# Nanobody variants against a Clostridium tetani MerR family transcriptional regulator

Target sequence: MIKEHKLLTGLSAKTIRFYESEDLICVKRNSNTYREYDDKNIDELRRIKILRKLDVLISKIKELNDGKTSLHDIFQAELKKLDENQLNLELKKSIIKLFLIIPLF

Starting nanobody, numbered sequentially along the chain: QVQLQESGGGLVQAGGSLRLSCAASGSTSSIYDEGWYRQAPGKEREFVAAISSGGLRNYRDSVKGRFTISRDNAKNTVYLQMNSLKPEDTAVYYCAADVPENGDLSKYWGQGTQVTVSS

The predicted pose of the binder on its target:
């Protein structure tokens, strides 16, 4: 039950409960009041895990679930931000390399 | 543990501006998402804006173009610049932060700050 979803998703029970409390998943209860995670829940949790690794906001995942945005739009925005960060990192590295050759003081 | 302290609320006429601040203290280096929520009397708390650790921003549709969220990492402070305020923006504004603890996520809340927009 709870151990099975950890093995299938790699998420802790506490993290899964956090996502439930944020209304990102809806988990059914069995006749004994324990949570019963189905295949839909496992797929949903795997998708959330990937999106969170990509720094996608929980609020944006909610918009995805509500049909207010698409994965395509989310990934395009993520790529744009990553490209901007890469350019900024490359600029920082160039400045630092210059100062390794030419001491400021 | 993380503590959140809002400030900057008040009374303003419609069309005016306010800047809310959320100062974080404690174990702040691991904060993931930070954001603002608001609650008007008799209504449920609603999302306003959020910023990720990587600087991605999201806004409620009704505030896009009027509100701007930002972060000053040196001060551990998140700001909400609210421009072109309307009476319907009247609410208690709450800061929230998602914080990993021992590999799990917890959400922390501030005490709230009142924003009142008079017509």
């Amino acid at each position: 039950m709870i151990k099975e979803h950890k093995l299938l998703t790699g998420l802790s029970a506490k993290t899964i409960r956090f996502y439930e409390s944020e209304d990102l998943i809806c988990v059914k209860r069995n006749s004994n009041t324990y949570r019963e995670y189905d295949d839909k829940n496992i797929d949903e949790l795997r998708r959330i895990k990937i999106l969170r690794k990509l720094d996608v906001l929980i609020s944006k995942i909610k918009e995805l679930n509500d049909g207010k945005t698409s994965l395509h739009d989310i990934f395009q925005a993520e790529l744009k931000k990553l490209d901007e960060n890469q350019l900024n990192l490359e600029l920082k590295k160039s400045i630092i390399k210059l100062f390794l050759i030419i001491p400021l003081f | 543990q993380v503590q959140l302290q809002e400030s900057g609320g008040g009374l303003v006429q419609a069309g005016g501006s306010l800047r809310l601040s959320c100062a974080a203290s404690g174990s702040t280096s691991s904060i993931y998402d930070e954001g603002w929520y608001r609650q008007a009397p008799g209504k449920e708390r609603e999302f306003v804006a959020a910023i990720s650790s990587g600087g991605l921003r999201n806004y409620r549709d009704s505030v896009k173009g009027r509100f701007t969220i930002s972060r000053d990492n040196a001060k551990n402070t998140v700001y909400l610049q609210m421009n072109s305020l309307k009476p319907e923006d009247t609410a208690v504004y709450y800061c929230a932060a998602d914080v990993p603890e021992n590999g799990d996520l917890s959400k922390y809340w501030g005490q709230g700050t009142q924003v009142t927009v008079s017509s």

All structures and effects on binding were inferred from computational predictions rather than measured.

## CDR2 and CDR3 contacts

The predicted affinity conferred by S53H, in the binder's CDR2, roughly equalled that of the starting design. Serine had formed a hydrogen bond to target D55, whereas histidine only grazed it, and a bond between binder D104 and target T15 also disappeared. Neither bond appeared essential. The starting sequence remained the working design.

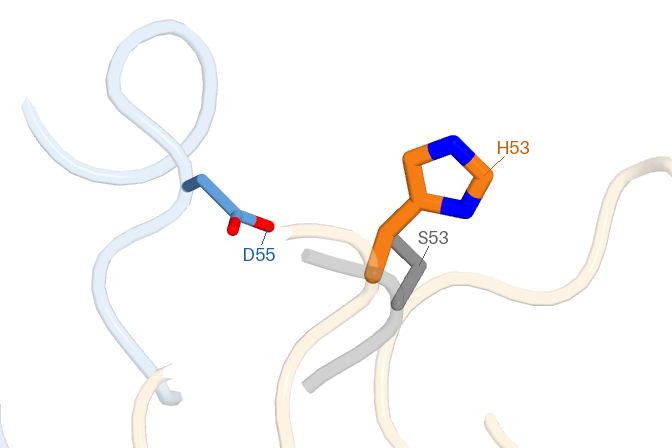
S53H beside target D55, with the old side chain in gray, the new one in orange and the target in blue. Each close-up shows one of several predicted models, with close polar atoms joined by dashes; some don't hold up in repeat predictions, and the text doesn't count them.

Binding was next evaluated for N58Y in CDR2, which hurt it in the prediction. Asparagine had hydrogen-bonded to target S59, K60 and E63, and the tyrosine mutant could not be placed reliably. A compact amide both donates and accepts hydrogen bonds, in an arrangement that a bulky ring probably could not reproduce.

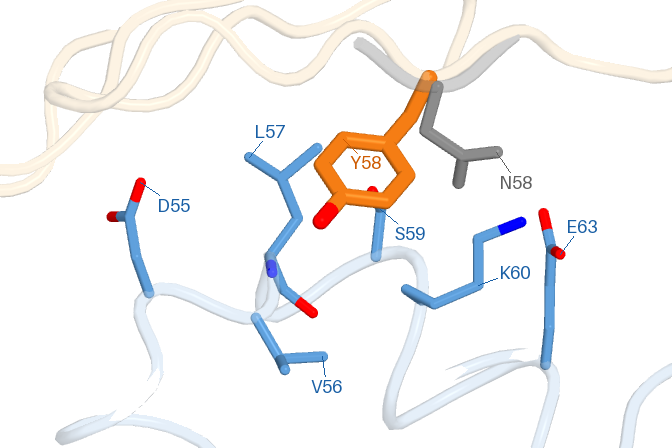
N58Y laid onto the earlier design's pose, with target residues including S59, K60 and E63.

G103F, in CDR3, was judged a loss for predicted binding. Glycine had made only glancing contact with target S12 and T15, and the mutant had no dependable binding geometry. The loop may have needed the small size or backbone freedom of glycine.

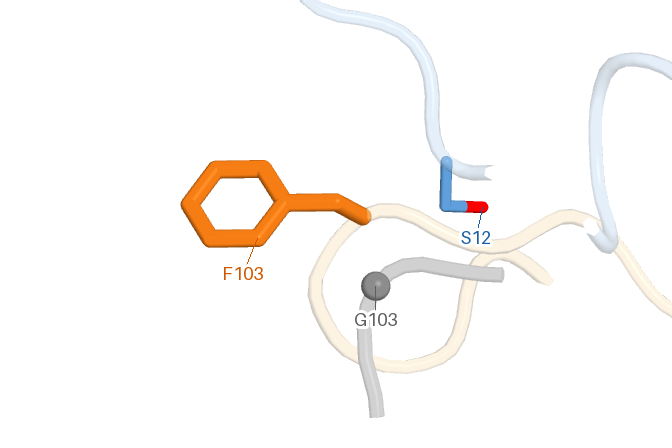
G103F shown with target S12.

The binder was then changed by N58R, and impaired binding was predicted. No convincing complex emerged. Arginine could in principle pair with target E63, but it is much longer than asparagine and would bring positive charge near target K60, either of which might have disrupted the polar network.

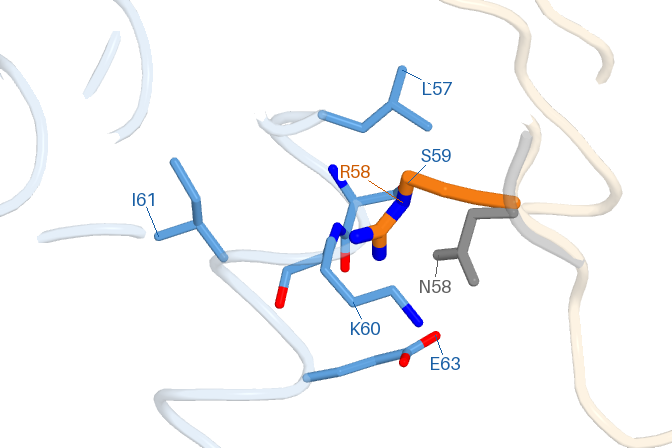
N58R superimposed on the earlier design's pose, with target residues including S59, K60 and E63.

L105M, in CDR3, was flagged as probably neutral for modelled affinity. Leucine had rested against target F18 and Y19, while methionine kept only F18. Hydrogen bonds from binder D33 to the target I58 backbone and from binder D104 to target T15 were also lost. Another flexible hydrophobic side chain seemed adequate for this aromatic patch, but it was not carried forward.

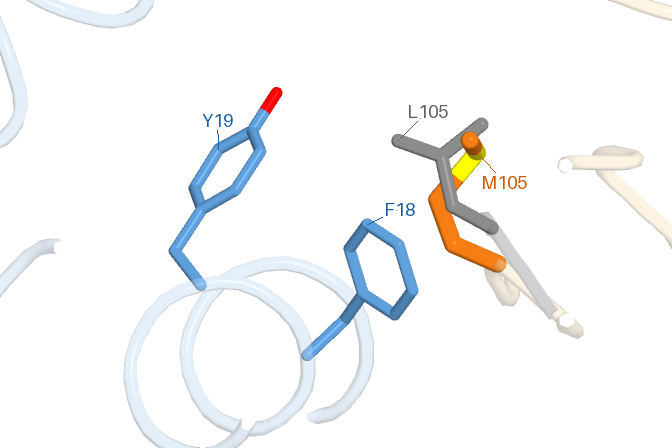
L105M with target F18 and Y19.

The computed affinity of the CDR2 mutant G55D was about level with that of the working design. Binder G55 had lain at the fringe of target D55 and K81, and the new aspartate only brushed K81. No salt bridge formed, which may explain why the added charge brought no benefit.

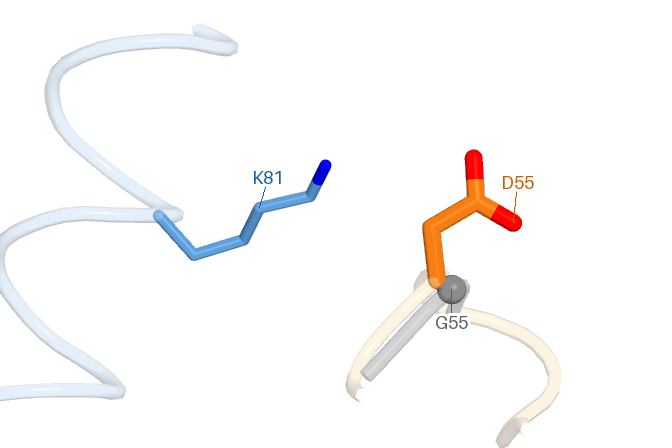
The binder replacement G55D near target K81.

Evaluation of K107L, in CDR3, showed that it weakened predicted binding. Lysine had lain against target F18 while forming a salt bridge with target E22, and the mutant's placement was uncertain. Leucine offers hydrocarbon surface but no charge, so the result suggested that the salt bridge, or the reach of lysine, mattered.

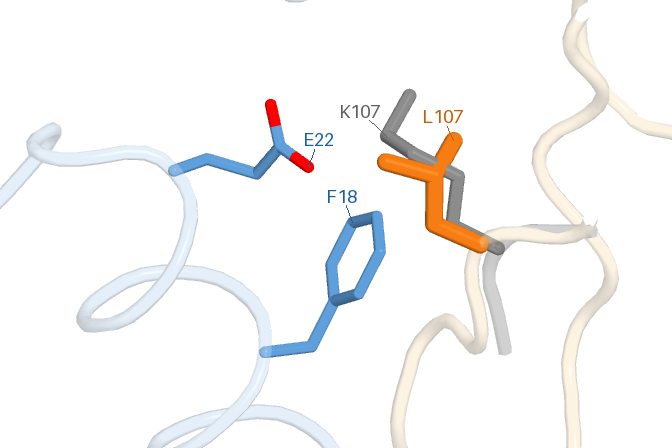
K107L overlaid on the earlier design's pose, with target F18 and E22.

N58M was rated unfavorable for modelled binding. The mutant did not settle into a reliable pose. Methionine is flexible and uncharged, but its side chain cannot supply the amide's hydrogen bonds to target S59, K60 and E63, which pointed to a need for polar groups here.

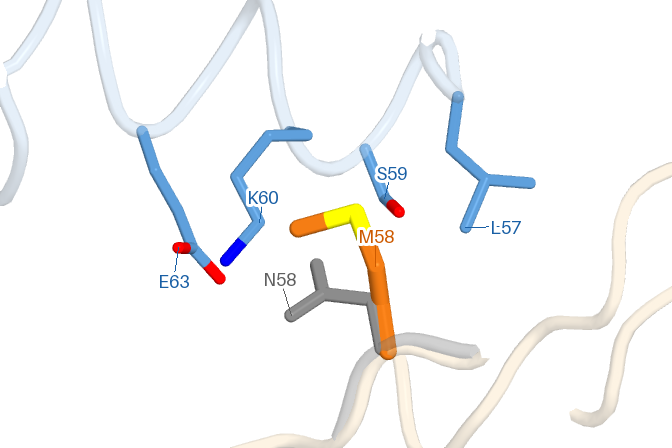
N58M laid onto the earlier design's pose, with target L57, S59, K60 and E63.

When the binder was changed by N58D, a decline in predicted binding followed. Again no trustworthy complex was obtained. Aspartate has nearly the shape of asparagine, so size alone was unlikely to explain the sensitivity of this position. It lacks the amide's hydrogen-bond donor and would put negative charge beside target E63.

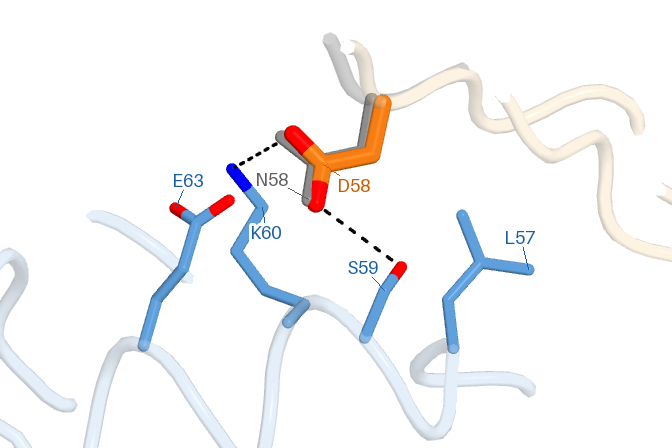
N58D among target L57, S59, K60 and E63.

## The surface around target R52 and L57

D33Y, in CDR1, registered as a predicted loss of affinity. Aspartate had formed a salt bridge with target R52, contacted target L57 and accepted a hydrogen bond from the target I58 backbone, although it lay near the like charge of target D55. The mutant could not be positioned with confidence. Losing the salt bridge and adding bulk probably outweighed any relief of repulsion.

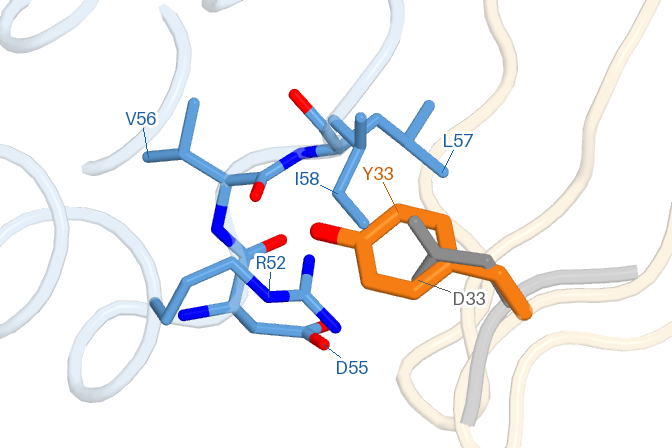
D33Y superimposed on the earlier design's pose, with target residues including R52, D55, L57 and I58.

The expected affinity conferred by S52T, in CDR2, trailed that of the working design. Serine had hydrogen-bonded to target D55 while sitting against target L57, and the mutant gave no well-defined complex. Because threonine retains the hydroxyl, its extra methyl group was the likely difficulty, perhaps through crowding.

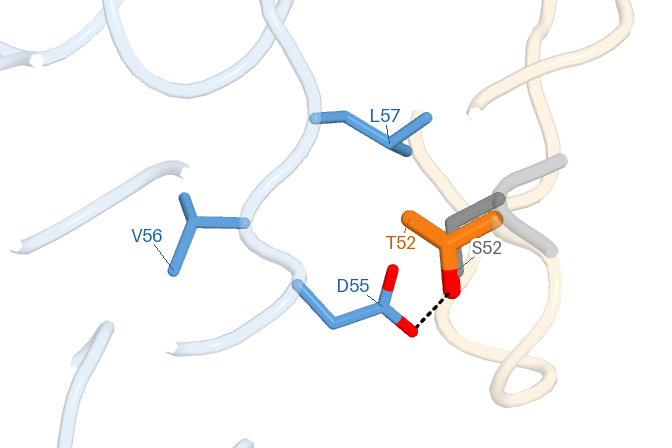
S52T with target D55, V56 and L57.

Binding was assessed for A50M, also in CDR2, and was computed to suffer. The alanine methyl had fitted against target L57, whereas the mutant's orientation was unresolved. Although methionine suits a leucine partner chemically, there may have been no room for it.

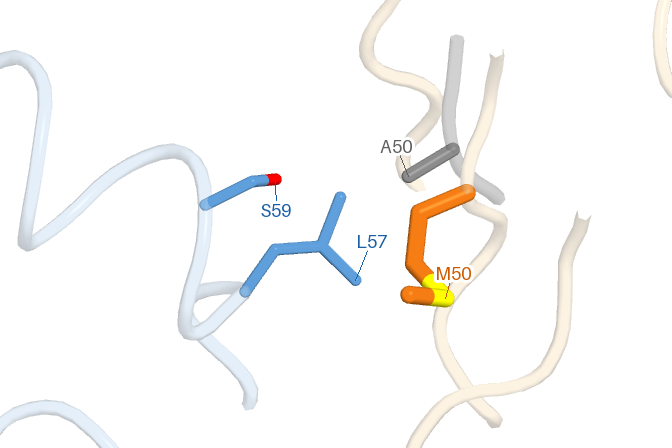
A50M next to target L57 and S59.

The CDR2 replacement R57T was judged a gain for predicted binding and entered the working design. Both arginine and threonine made only marginal contact with target L57. Elsewhere, binder L56 gained contact with target E78, while the hydrogen bonds from binder D33 to the target I58 backbone and from binder D104 to target T15 were lost. The loop may have shifted slightly, but the contacts did not clearly explain the gain.

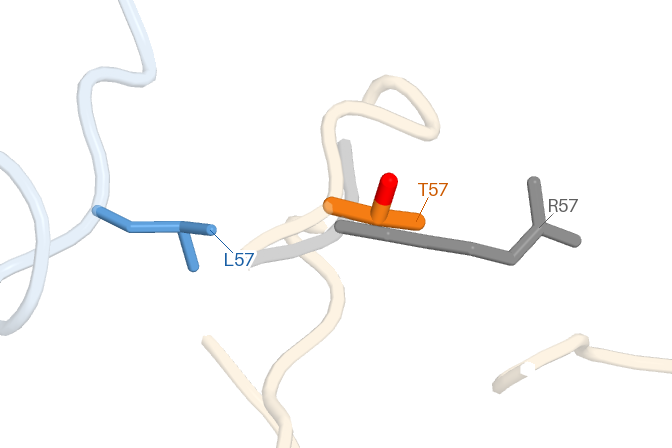
The binder replacement R57T beside target L57.

The binder was further changed by Y32E in CDR1, and enhanced binding was predicted. Tyrosine had leaned on target R52 and hydrogen-bonded to its backbone, whereas glutamate formed a salt bridge with its side chain. Binder D33 regained its bond to the target I58 backbone and no longer lay close to the charge of target D55, and binder D98 picked up contact with target F18. A second acidic partner for R52 plausibly helped to seat CDR1. The working design became Y32E+R57T.

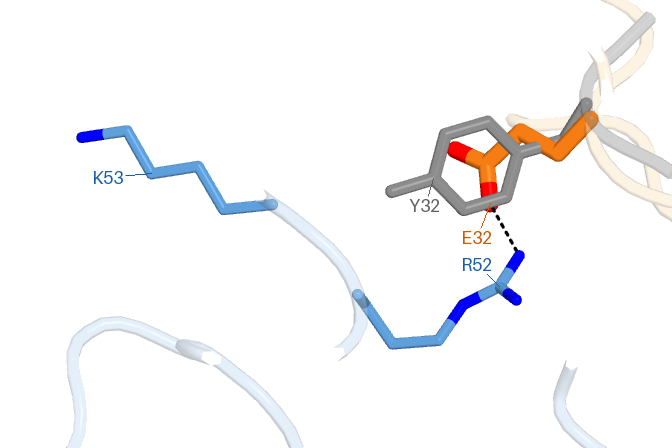
Y32E with target R52 and K53.

## Charge in CDR2 and CDR3

N58D, repeated on this background, was flagged for a large predicted loss of affinity. Aspartate kept the hydrogen bond to target S59 and formed a salt bridge with target K60, but the bond to target E63 gave way to a close approach of like charges. Binder L105 also lost its backbone bond to target T15 and its contact with target Y19, and binder G54 lost a backbone bond to target N85. The new salt bridge apparently could not offset the mismatch with E63, and asparagine was retained.

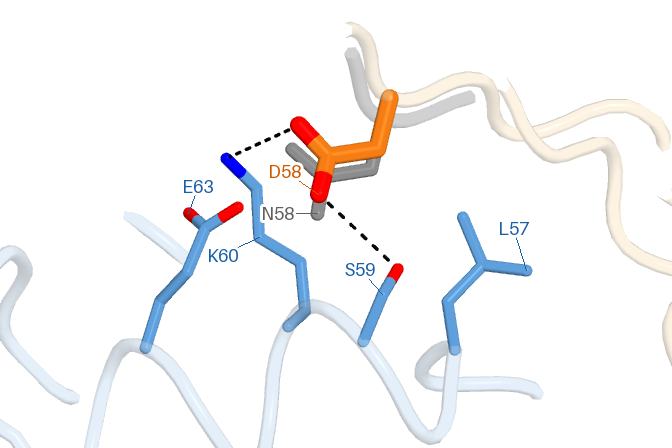
N58D on the Y32E+R57T background, with target L57, S59, K60 and E63.

The modelled affinity conferred by S106D, in CDR3, approximately matched that of the working design. A hydrogen bond to target K14 was exchanged for a salt bridge and close contact with the same lysine, while the backbone bond from binder G54 to target N85 was lost. Either polar partner seemed acceptable to K14, and serine was kept.

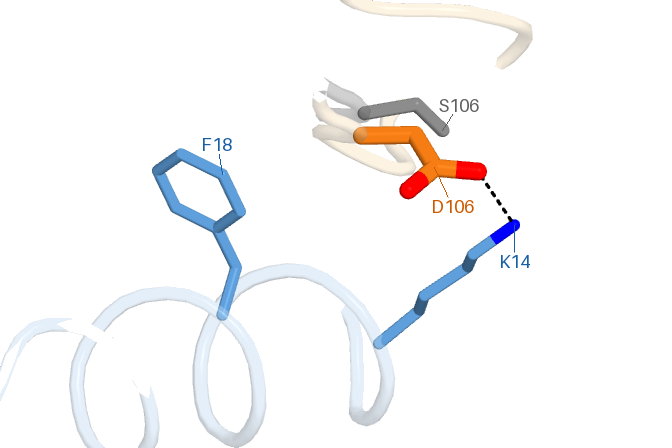
S106D with target K14 and F18.

Binding was evaluated for P100D in CDR3, which helped it in the prediction, and the replacement was adopted. Neither proline nor aspartate touched the target consistently. Binder D98 came near the like charge of target E22, and binder G54 lost its backbone bond to target N85, so the contacts did not account for the improvement. Removing the backbone constraint of proline or altering the overall charge might have contributed.

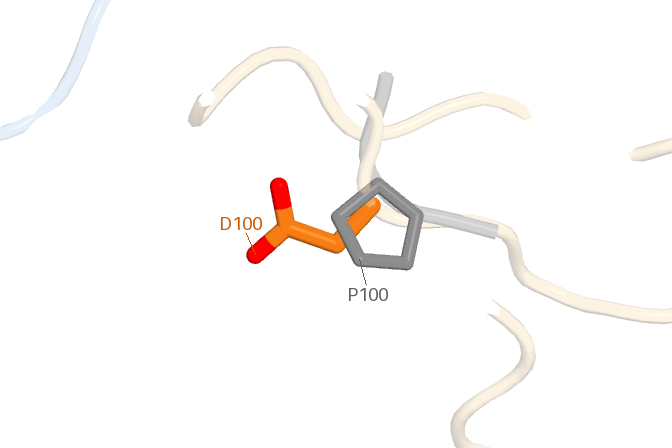
P100D, with no target residue close enough to be drawn.

## The interface as a whole

The best design was Y32E+R57T+P100D. Its predicted binding was far better than that of the starting nanobody, although the interface was modelled with only moderate confidence.

Final sequence: QVQLQESGGGLVQAGGSLRLSCAASGSTSSIEDEGWYRQAPGKEREFVAAISSGGLTNYRDSVKGRFTISRDNAKNTVYLQMNSLKPEDTAVYYCAADVDENGDLSKYWGQGTQVTVSS

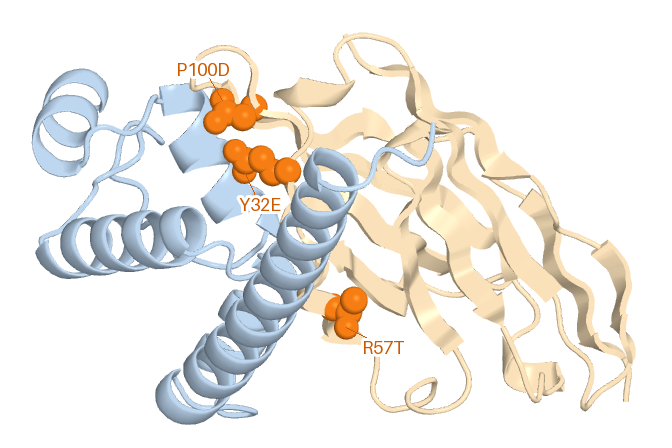
The final complex, with the target in pale blue, the binder in pale orange and the side chains introduced by Y32E+R57T+P100D as orange spheres.

The predictions favored acidic side chains at binder positions 32 and 33, both paired with target R52. Around target D55 and L57 they favored small residues, namely binder A50 and S52. Binder N58 was preferred to every alternative tried, probably because a short, neutral amide could satisfy target S59, K60 and E63 together.

In CDR3, the favored arrangement placed the backbone of binder G103 against target S12 and T15, a hydrophobic side chain at binder position 105 on target F18, and binder K107 across target F18 and E22. Threonine at binder position 57 and aspartate at 100 were preferred despite little or no direct contact, while positions 53, 55 and 106 each tolerated the one replacement tested. The predictions argued against adding bulk at binder positions 50, 52 or 103, exchanging the salt-bridging D33 or K107 for uncharged residues, and introducing a charge at position 58 that suited one target neighbor but opposed another.